Designing a minibinder for the ABC transporter domain of human ABCB9

The surface covered by this binder, on the ABC transporter domain of the human oligopeptide transporter ABCB9, had three main parts. A loop rich in glycine and serine led into a helix, a patch of aromatic side chains and histidines lay nearby, and beyond that ran a stretch of mixed hydrophobic and charged residues.

Target sequence: VDFENVTFTYRTRPHTQVLQNVSFSLSPGKVTALVGPSGSGKSSCVNILENFYPLEGGRVLLDGKPISAYDHKYLHRVISLVSQEPVLFARSITDNISYGLPTVPFEMVVEAAQKANAHGFIMELQDGYSTETGEKGAQLSGGQKQRVAMARALVRNPPVLILDEATSALDAESEYLIQQAIHGNLQKHTVLIIAHRLSTVEHAHLIVVLDKGRVVQQGTHQQLLAQGGLYAKLVQR

The starting design was a three-helix minibinder of 63 residues: MKFKSEKEREEMIERMFETIEEYGDEISPSVGWKLKDGDDEQIFASYESLIRNVRRLRREARQ

Predicted starting complex, target first:
């Protein structure tokens, strides 16, 4: 996925450019992180991938072709998103992972759970994958919910995975298992992290720093620390 | 929970996108992701997430 000189404005706020000539690329098989202060353009970069919003300028490419040339249902199959606040519905863990799909072999559910580092805790539950979740079901930790949601996103083996990351509900073990999934198990995927905590992007192959709708820095964690600037200030917080 | 009609569902989705756009870049991208193709459970879950995002932003604005 390539952003080429993207300028974007929401129709309801026509005098505020949310993105201003934004260029960056998601490399296949690599982890790219978007970082920046609130309102910097991170969320809008993802919202554009729905192909729902016309751009004021530039273009977004998927596999070298403009995203506007793709069928909407195809884009939703190729790009999956893991929510910041994942919701598990009132059904089994199996049915939560296969949510929205008509029929998924159980072995694919297990494979997705293994990639998300969820299989271990699921097998420790009394009812395993048949465990009912949701409002009246078993109470999973935030990190356990997030790993089940990651398995949901992975079950159809998407080439592109977006992680809308929040860490406020995570214990240290859950955070470790999620980081291990991202960097150890998803090497065949193109991964984009929308980061709010910079500890989670330290190992990203590329960090794209946004400020006020512009890319102000790009590089690895070590390169950006050496440069100073906004990234270094965000890390010190 | 279920919508009583497709028109009611579409109107709620439309209001949710208007709210997302009102806040510019500050609403989590997961709120609107695949919303138009979601079933009623997904739409109501996304609505609750939108409300939590808005409450957080209003608290931050008071500081």
């Amino acid at each position: 996925v390539d952003f080429e000189n993207v300028t974007f404005t929401y129709r309801t706020r026509p005098h505020t450019q949310v993105l201003q000539n934004v260029s960056f690329s998601l490399s296949p098989g690599k982890v790219t992180a978007l970082v920046g202060p609130s309102g910097s353009g991170k969320s809008s970069c993802v919202n554009i991938l729905e192909n729902f919003y016309p751009l004021e300028g530039g273009r977004v490419l998927l596999d070298g072709k403009p995203i506007s040339a793709y069928d909407h249902k195809y884009l939703h199959r190729v790009i999956s998103l893991v929510s910041q606040e994942p919701v598990l519905f009132a059904r089994s863990i199996t049915d939560n992972i296969s949510y929205g799909l008509p029929t998924v072999p159980f072995e694919m559910v297990v494979e997705a759970a293994q990639k998300a580092n969820a299989h271990g805790f699921i097998m420790e539950l009394q009812d395993g994958y048949s465990t009912e979740t949701g409002e009246k079901g078993a109470q999973l930790s935030g990190g356990q919910k997030q790993r089940v949601a990651m398995a949901r996103a992975l079950v159809r083996n998407p080439p592109v995975l977006i992680l809308d990351e929040a860490t406020s509900a995570l214990d240290a073990e859950s955070e470790y298992l999620i980081q291990q999934a991202i960097h150890g198990n998803l090497q065949k995927h193109t991964v984009l992290i929308i980061a709010h905590r910079l500890s989670t992007v330290e190992h990203a192959h590329l960090i794209v720093v946004l400020d006020k709708g512009r890319v102000v820095q790009q590089g690895t964690h070590q390169q950006l620390l050496a440069q100073g600037g906004l990234y270094a200030k965000l890390v010190q917080r | 929970m279920k919508f009583k009609s497709e028109k009611e569902r579409e109107e709620m989705i439309e209001r949710m996108f208007e709210t997302i756009e009102e806040y510019g870049d500050e609403i989590s991208p997961s709120v609107g992701w695949k919303l138009k193709d979601g079933d009623d459970e997904q739409i109501f879950a996304s609505y609750e997430s939108l409300i939590r995002n808005v409450r957080r932003l209003r608290r931050e604005a008071r500081q």

None of these binders was made or tested in a laboratory, and all structures and outcomes were computed. In each trial, a script applied several substitutions to the running best.

1. The first trial changed lysine 34 to tyrosine and lysine 36 to proline in the binder's second helix. Lys34 had hydrogen-bonded with the target's Glu50 and His76, and Lys36 had rested against its Phe52. The variant ranked worse and was dropped. Tyr34 reached the target's Asn51, Phe52, His72 and His76, but Pro36 made no lasting contact. Proline may also have strained the helix, since it lacks a backbone amide hydrogen.

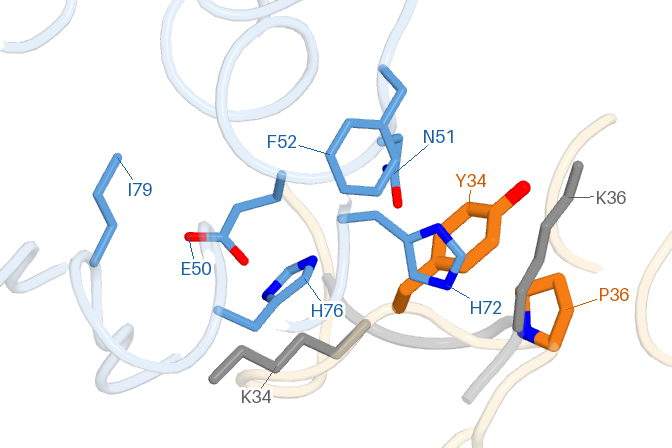
Lysine 34 to tyrosine and lysine 36 to proline, with old side chains in gray, new ones in orange, and target residues including Glu50, Phe52 and His76 in blue. These views use one predicted model apiece and draw its polar contacts as dashes; the description keeps to bonds found in a majority of the models.

2. Next came proline 29 to histidine, lysine 34 to histidine and aspartate 39 to leucine. Pro29 had sat against the target's Ser43, Val46 and Asp164, Lys34 against its Glu50 and His76, and Asp39 had hydrogen-bonded to its Tyr99. Predicted affinity was far lower. The binder could no longer be placed reliably, perhaps because histidine was too bulky for the proline's niche, though any of the substitutions could have contributed.

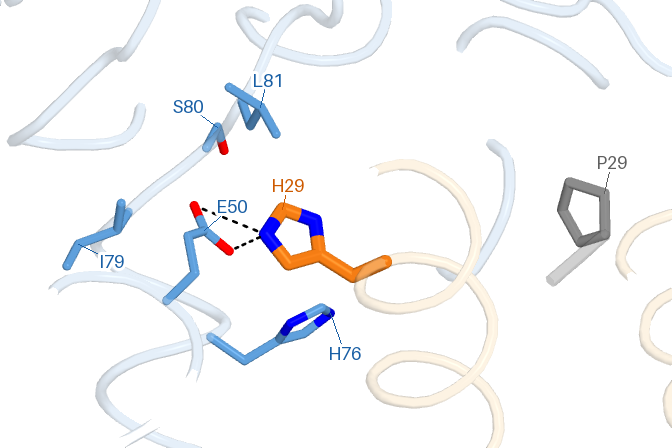
Proline 29 to histidine, with the old binder laid onto the new pose near the target's Glu50, His76 and Leu81.

3. This trial combined glutamate 26 to aspartate, tryptophan 33 to tyrosine, lysine 34 to alanine and glutamine 42 to glutamate. Trp33 had lain among the target's Val46, Leu49, Glu50, Ile79 and Leu81, and Lys34 beside its Glu50 and His76, while the other two made only glancing contact. The design came out behind in the prediction. Asp26 hydrogen-bonded to the target's Ser38 and Glu42 paired with its Arg156, but Tyr33 shifted toward its Leu75 and Ala34 kept little contact. Losses along the second helix may have outweighed the gains.

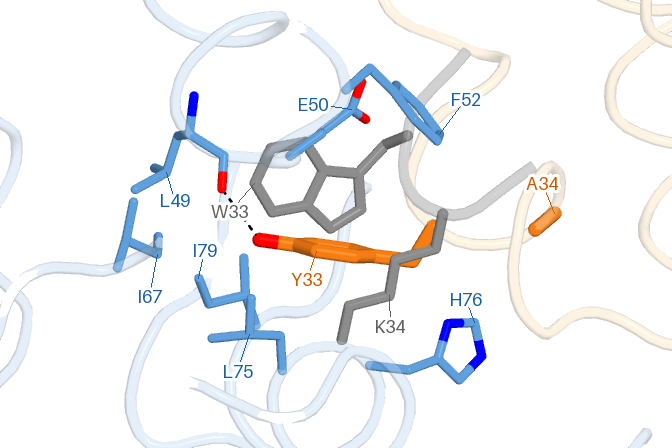
Tryptophan 33 to tyrosine and lysine 34 to alanine, with the old binder laid onto the new pose beside the target's Leu49, Glu50 and His76.

4. Still working from the start, this trial changed glycine 32 to methionine, tryptophan 33 to histidine, lysine 36 to tyrosine and aspartate 37 to tyrosine. Gly32 had grazed the target's Glu50, Trp33 had lain between its Val46 and Leu81, Lys36 had touched its Phe52, and Asp37 had hydrogen-bonded to its His72 and His76. The result ranked better and became the running best. Met32 and both tyrosines gathered around the target's Phe52, the tyrosines also met its His72, and His33 hydrogen-bonded to its Glu50. Fuller burial of this aromatic patch probably helped, although no single substitution could be credited.

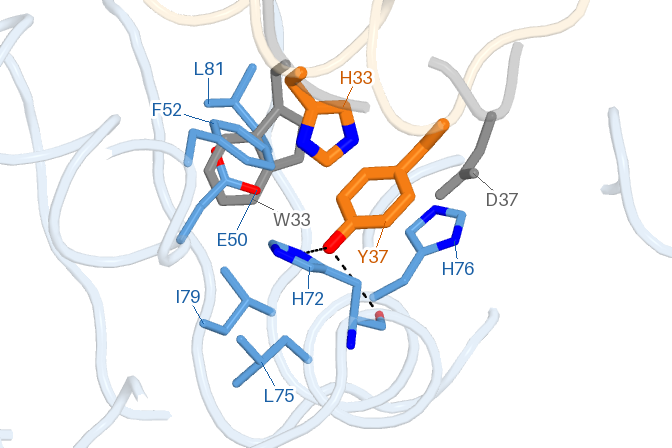
Tryptophan 33 to histidine and aspartate 37 to tyrosine, with the target's Glu50, Phe52, His72 and His76.

5. The substitutions here were glutamate 21 to aspartate, glutamine 42 to glutamate and leucine 57 to alanine. Glu21 had contacted the target's Tyr10 and Thr12, Gln42 had lain on its Phe89 and Tyr99, and Leu57 had no regular partner. The set was predicted to be slightly helpful and was kept. Asp21 stayed against the target's Thr12, Glu42 had the same neighbours as before, and Ala57 remained free. These contacts did not explain the small gain.

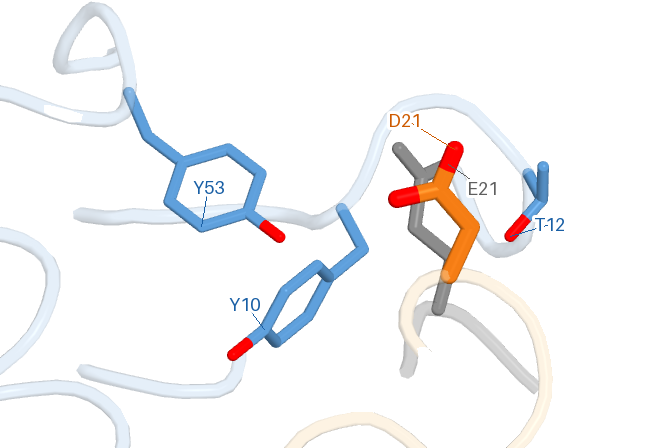
Glutamate 21 to aspartate, with the target's Tyr10, Thr12 and Tyr53.

6. Methionine 32 to phenylalanine came with aspartate 39 to tryptophan and arginine 52 to aspartate. Met32 had covered the target's Asn47, Phe52 and Tyr53, Asp39 had bonded to its Tyr99, and Arg52 had formed a salt bridge with its Glu85. This was a much poorer predicted binder, with no dependable placement on the target. Putting an acid opposite the target's Glu85 plausibly turned attraction into repulsion, and the new rings may have been hard to accommodate.

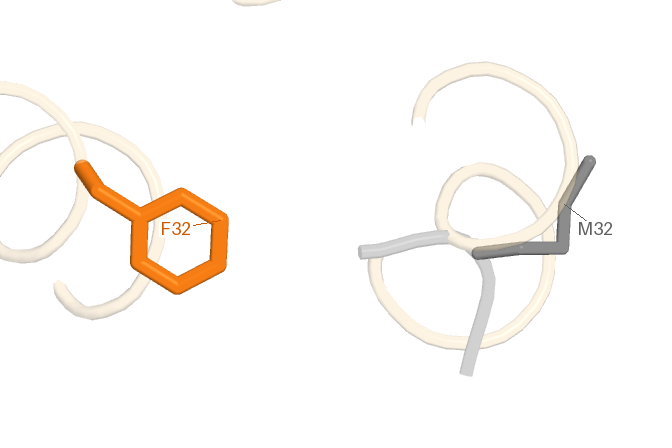
Methionine 32 to phenylalanine, with the old binder laid onto the new pose.

7. This trial changed lysine 7 to glutamate, isoleucine 20 to valine and asparagine 53 to glutamine. Lys7 had been off the interface, while Ile20 had brushed the target's Tyr53 and Asn53 its Gln84. The variant came out ahead in the prediction and became the running best. Val20 only skimmed the target's Tyr10 and Tyr53, and the other two made no persistent contact, so the interface offered no clear reason.

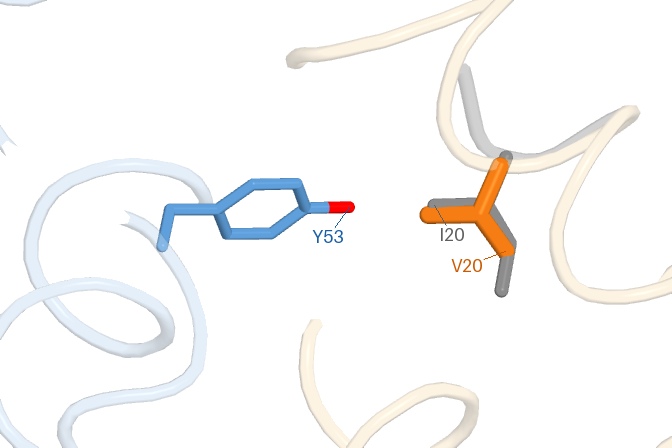
Isoleucine 20 to valine, with the target's Tyr53.

8. Four positions returned to their starting residues: aspartate 21 to glutamate, histidine 33 to tryptophan, tyrosine 36 to lysine and tyrosine 37 to aspartate. Asp21 had hydrogen-bonded to the target's Thr12 and Tyr53, His33 to its Glu50, and the tyrosines had covered its Phe52 and His72. The design ranked worse. Glu21 gained a salt bridge to the target's Arg11, Trp33 made broad contact and Lys36 kept the tyrosine's neighbours, but Asp37 scarcely reached the surface. Losing the Tyr37 ring seemed the likeliest cost.

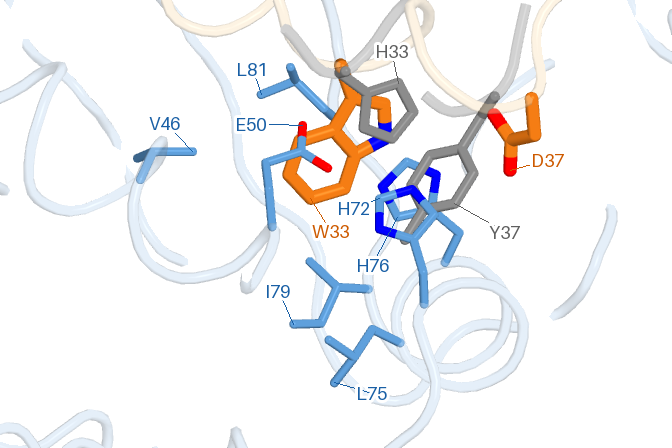
Histidine 33 to tryptophan and tyrosine 37 to aspartate, with the target's Glu50, His72, His76 and Leu81.

9. Proline 29 to serine was paired with glutamate 42 to tyrosine. Pro29 had nestled against the target's Ser43, Val46 and Asp164, and Glu42 against its Phe89 and Tyr99. The pair was predicted to be harmful, even though Ser29 hydrogen-bonded to the target's Asp164 and Tyr42 to its Arg152. The contacts did not account for this, but proline's rigidity at the start of the second helix may have been worth more than the added bonds.

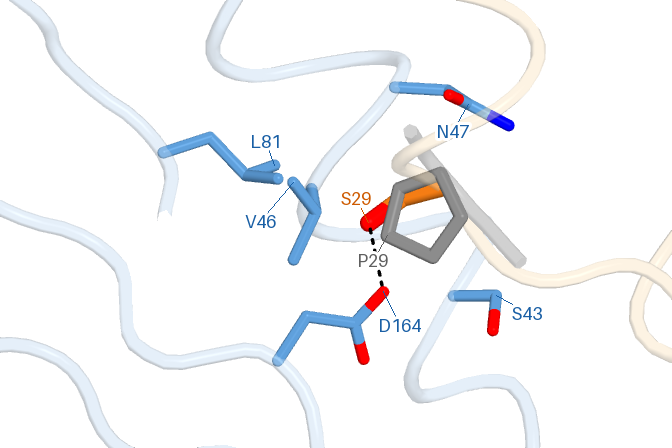
Proline 29 to serine, with the target's Ser43, Val46 and Asp164.

10. The next set was tyrosine 23 to tryptophan, glycine 24 to phenylalanine, histidine 33 to isoleucine and glutamate 41 to tyrosine. Tyr23 and Gly24 had lightly touched the target's Arg13 and Tyr10, respectively. His33 had bonded to the target's Glu50, and Glu41 had paired with its Arg91. The variant ranked far worse, and its position on the target was uncertain. Possible causes included the loss of those polar pairings and a bulky ring replacing a flexible loop glycine.

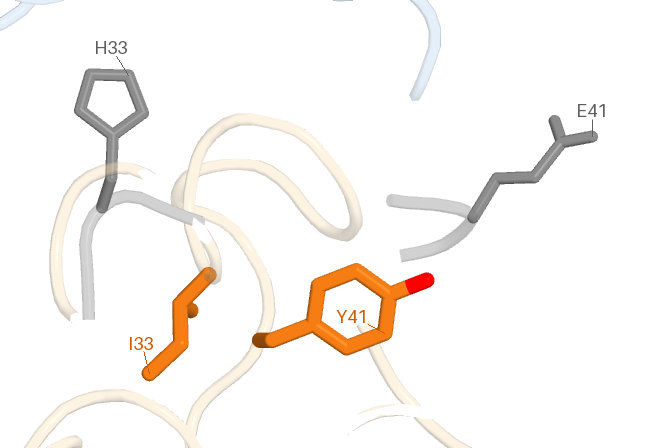
Histidine 33 to isoleucine and glutamate 41 to tyrosine, with the old binder laid onto the new pose.

11. This trial changed aspartate 21 to glutamate and histidine 33 to arginine. Asp21 had bonded to the target's Thr12 and Tyr53, and His33 had met its Glu50 and Leu81. Predicted affinity was about the same, and the running best stayed. Glu21 hydrogen-bonded to the target's Thr12, while Arg33 formed a salt bridge with its Glu50 and still touched its Leu81. Arginine could apparently fill histidine's role as a partner for the acid, unless the two substitutions offset each other.

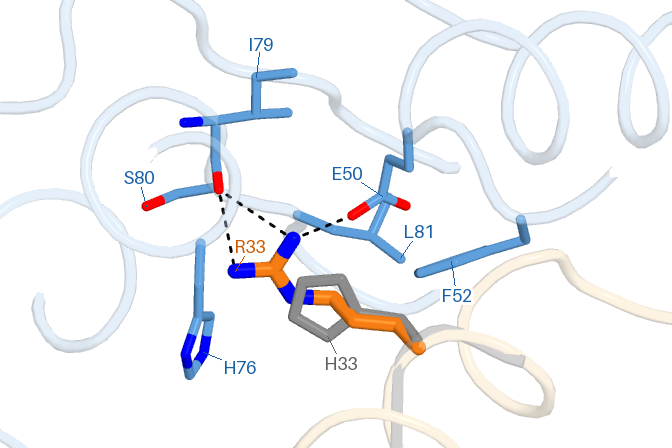
Histidine 33 to arginine, with the target's Glu50, Phe52, Ile79 and Leu81.

12. Methionine 32 to alanine was tried with histidine 33 to tryptophan and glutamate 42 to isoleucine. Met32 had lain across the target's Asn47, Phe52 and Tyr53, His33 against its Glu50 and Leu81, and Glu42 against its Phe89 and Tyr99. The design fell far behind in the prediction, and no trustworthy arrangement emerged. Because the starting design had docked with glycine and tryptophan at positions 32 and 33, the combination may have mattered more than any one change.

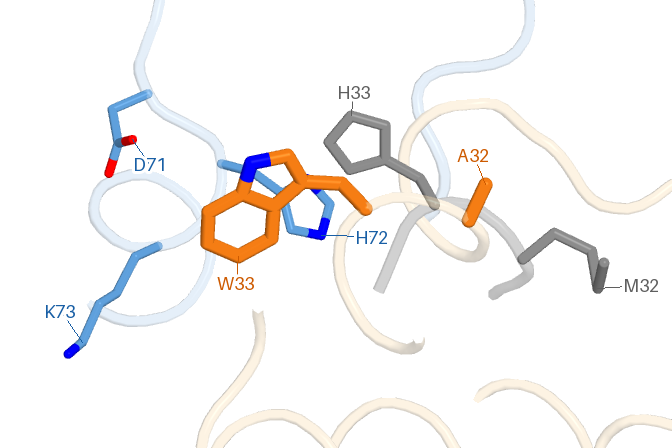
Histidine 33 to tryptophan and methionine 32 to alanine, with the old binder laid onto the new pose near the target's Asp71, His72 and Lys73.

13. Here the substitutions were serine 28 to threonine, histidine 33 to methionine and serine 49 to histidine. The old residues had hydrogen-bonded to the target's Asp164, Glu50 and Glu85, respectively. The result was a poorer predicted binder. Thr28 touched the target's Gln84, Met33 its Glu50, Phe52 and Leu81, and His49 its Glu85, but none kept the hydrogen bond. Covering acidic groups without satisfying them was probably costly.

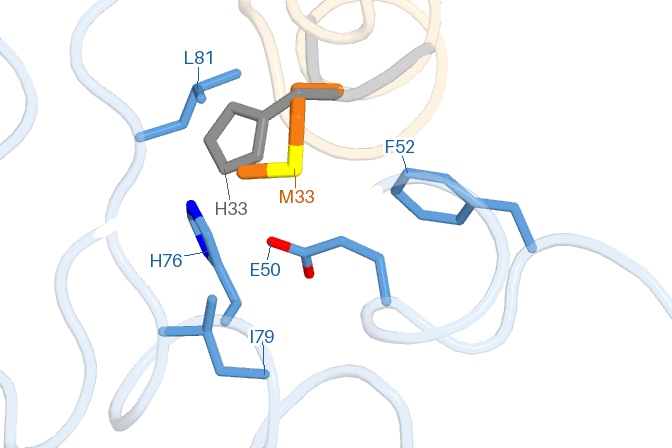
Histidine 33 to methionine, with the target's Glu50, Phe52 and Leu81.

14. Isoleucine 27 to serine accompanied serine 49 to asparagine. The backbone of Ile27 had hydrogen-bonded to the target's Ser43, and Ser49 had bonded to its Glu85. Predicted affinity was lower. Ser27 preserved the backbone bond, whereas Asn49 hardly reached the target's Glu85. As in the previous trial, losing the serine's bond may have hurt, though removing isoleucine could also have loosened the binder's loop.

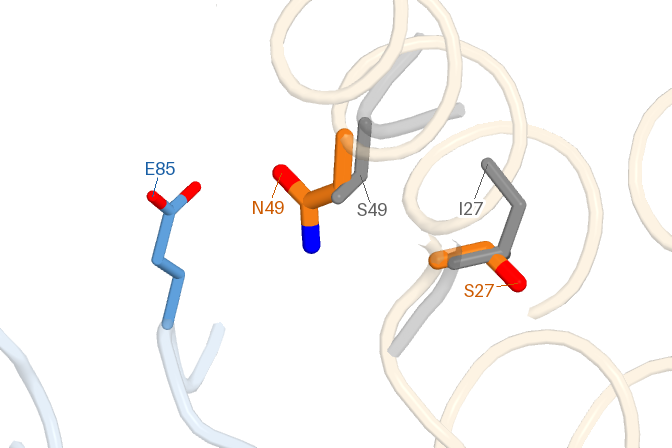
Isoleucine 27 to serine and serine 49 to asparagine, with the target's Glu85.

15. This trial combined glycine 24 to tyrosine, serine 28 to leucine, tyrosine 36 to threonine and tyrosine 37 to histidine. Gly24 had grazed the target's Tyr10, Ser28 had bonded to its Asp164, and the tyrosines had covered its Phe52 and His72. The set was predicted to be very harmful. The binder sat differently, with Leu28 against the target's Arg11, Tyr24 just reaching its Thr12, and Thr36 and His37 out of steady contact. Altering the loop and the aromatic pair together probably undermined the original fit.

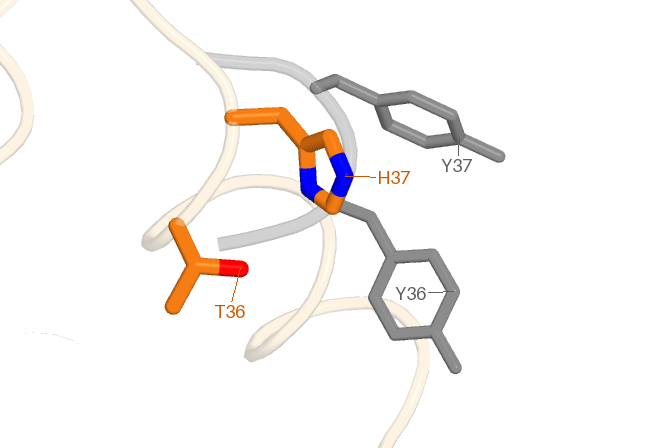
Tyrosine 37 to histidine and tyrosine 36 to threonine, with the old binder laid onto the new pose.

16. Phenylalanine 17 to lysine was paired with serine 46 to glutamine. Neither binder residue had consistently touched the target in the running best. The variant ranked slightly better and was kept. The new residues made no lasting contact either, so the interface did not explain the gain.

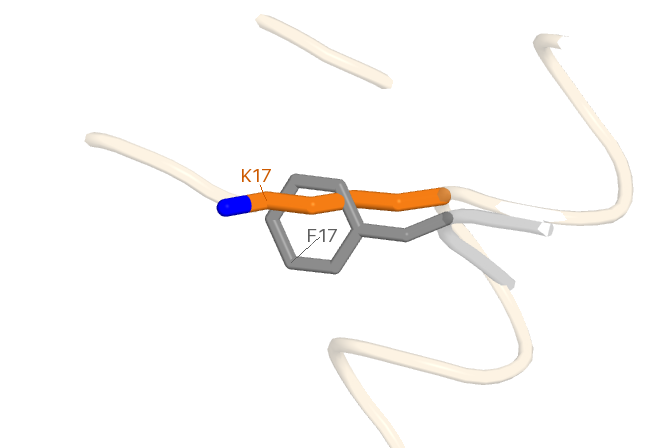
Phenylalanine 17 to lysine in the binder.

The best design overall carried the substitutions from trials 4, 5, 7 and 16. It ranked far better than the start, and its interface was predicted with confidence.

Final sequence: MKFKSEEEREEMIERMKETVDEYGDEISPSVMHKLYYGDDEEIFAQYESLIRQVRRARREARQ

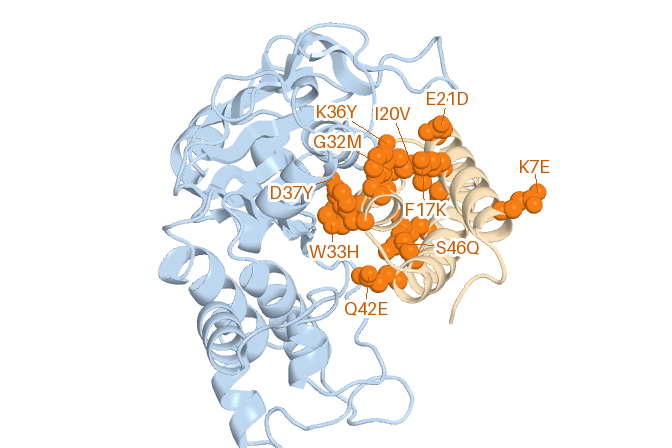
The whole final complex, with the target in pale blue, the binder in pale orange, and side chains that differ from the start as orange spheres.

Taken together, the predictions favored a binder that covered the target's aromatic patch around Phe52 and His72 with large side chains, here Met32, Tyr36 and Tyr37. They also favored polar partners for the target's acids: histidine or arginine at binder position 33 for Glu50, serine at 28 for Asp164, and serine at 49 with arginine at 52 for Glu85. The binder's Asp25 hydrogen-bonded along the target's backbone from Ser40 to Ser44, a natural site for a negative charge, although it was never varied. The binder's Pro29 fitted against the target's Ser43 and Val46, while acids at binder positions 39 and 41 met the target's Tyr99 and Arg91.

The predictions disfavored sets of substitutions that put proline at binder position 36, replaced Pro29 or the paired tyrosines, crowded loop positions 24, 28 or 39 with bulky side chains, or reversed the charge at 52. Since every trial changed several residues, these preferences remained inferences. Extra contacts alone were not enough, and the favored designs covered the aromatic patch while keeping partners for the target's charged groups.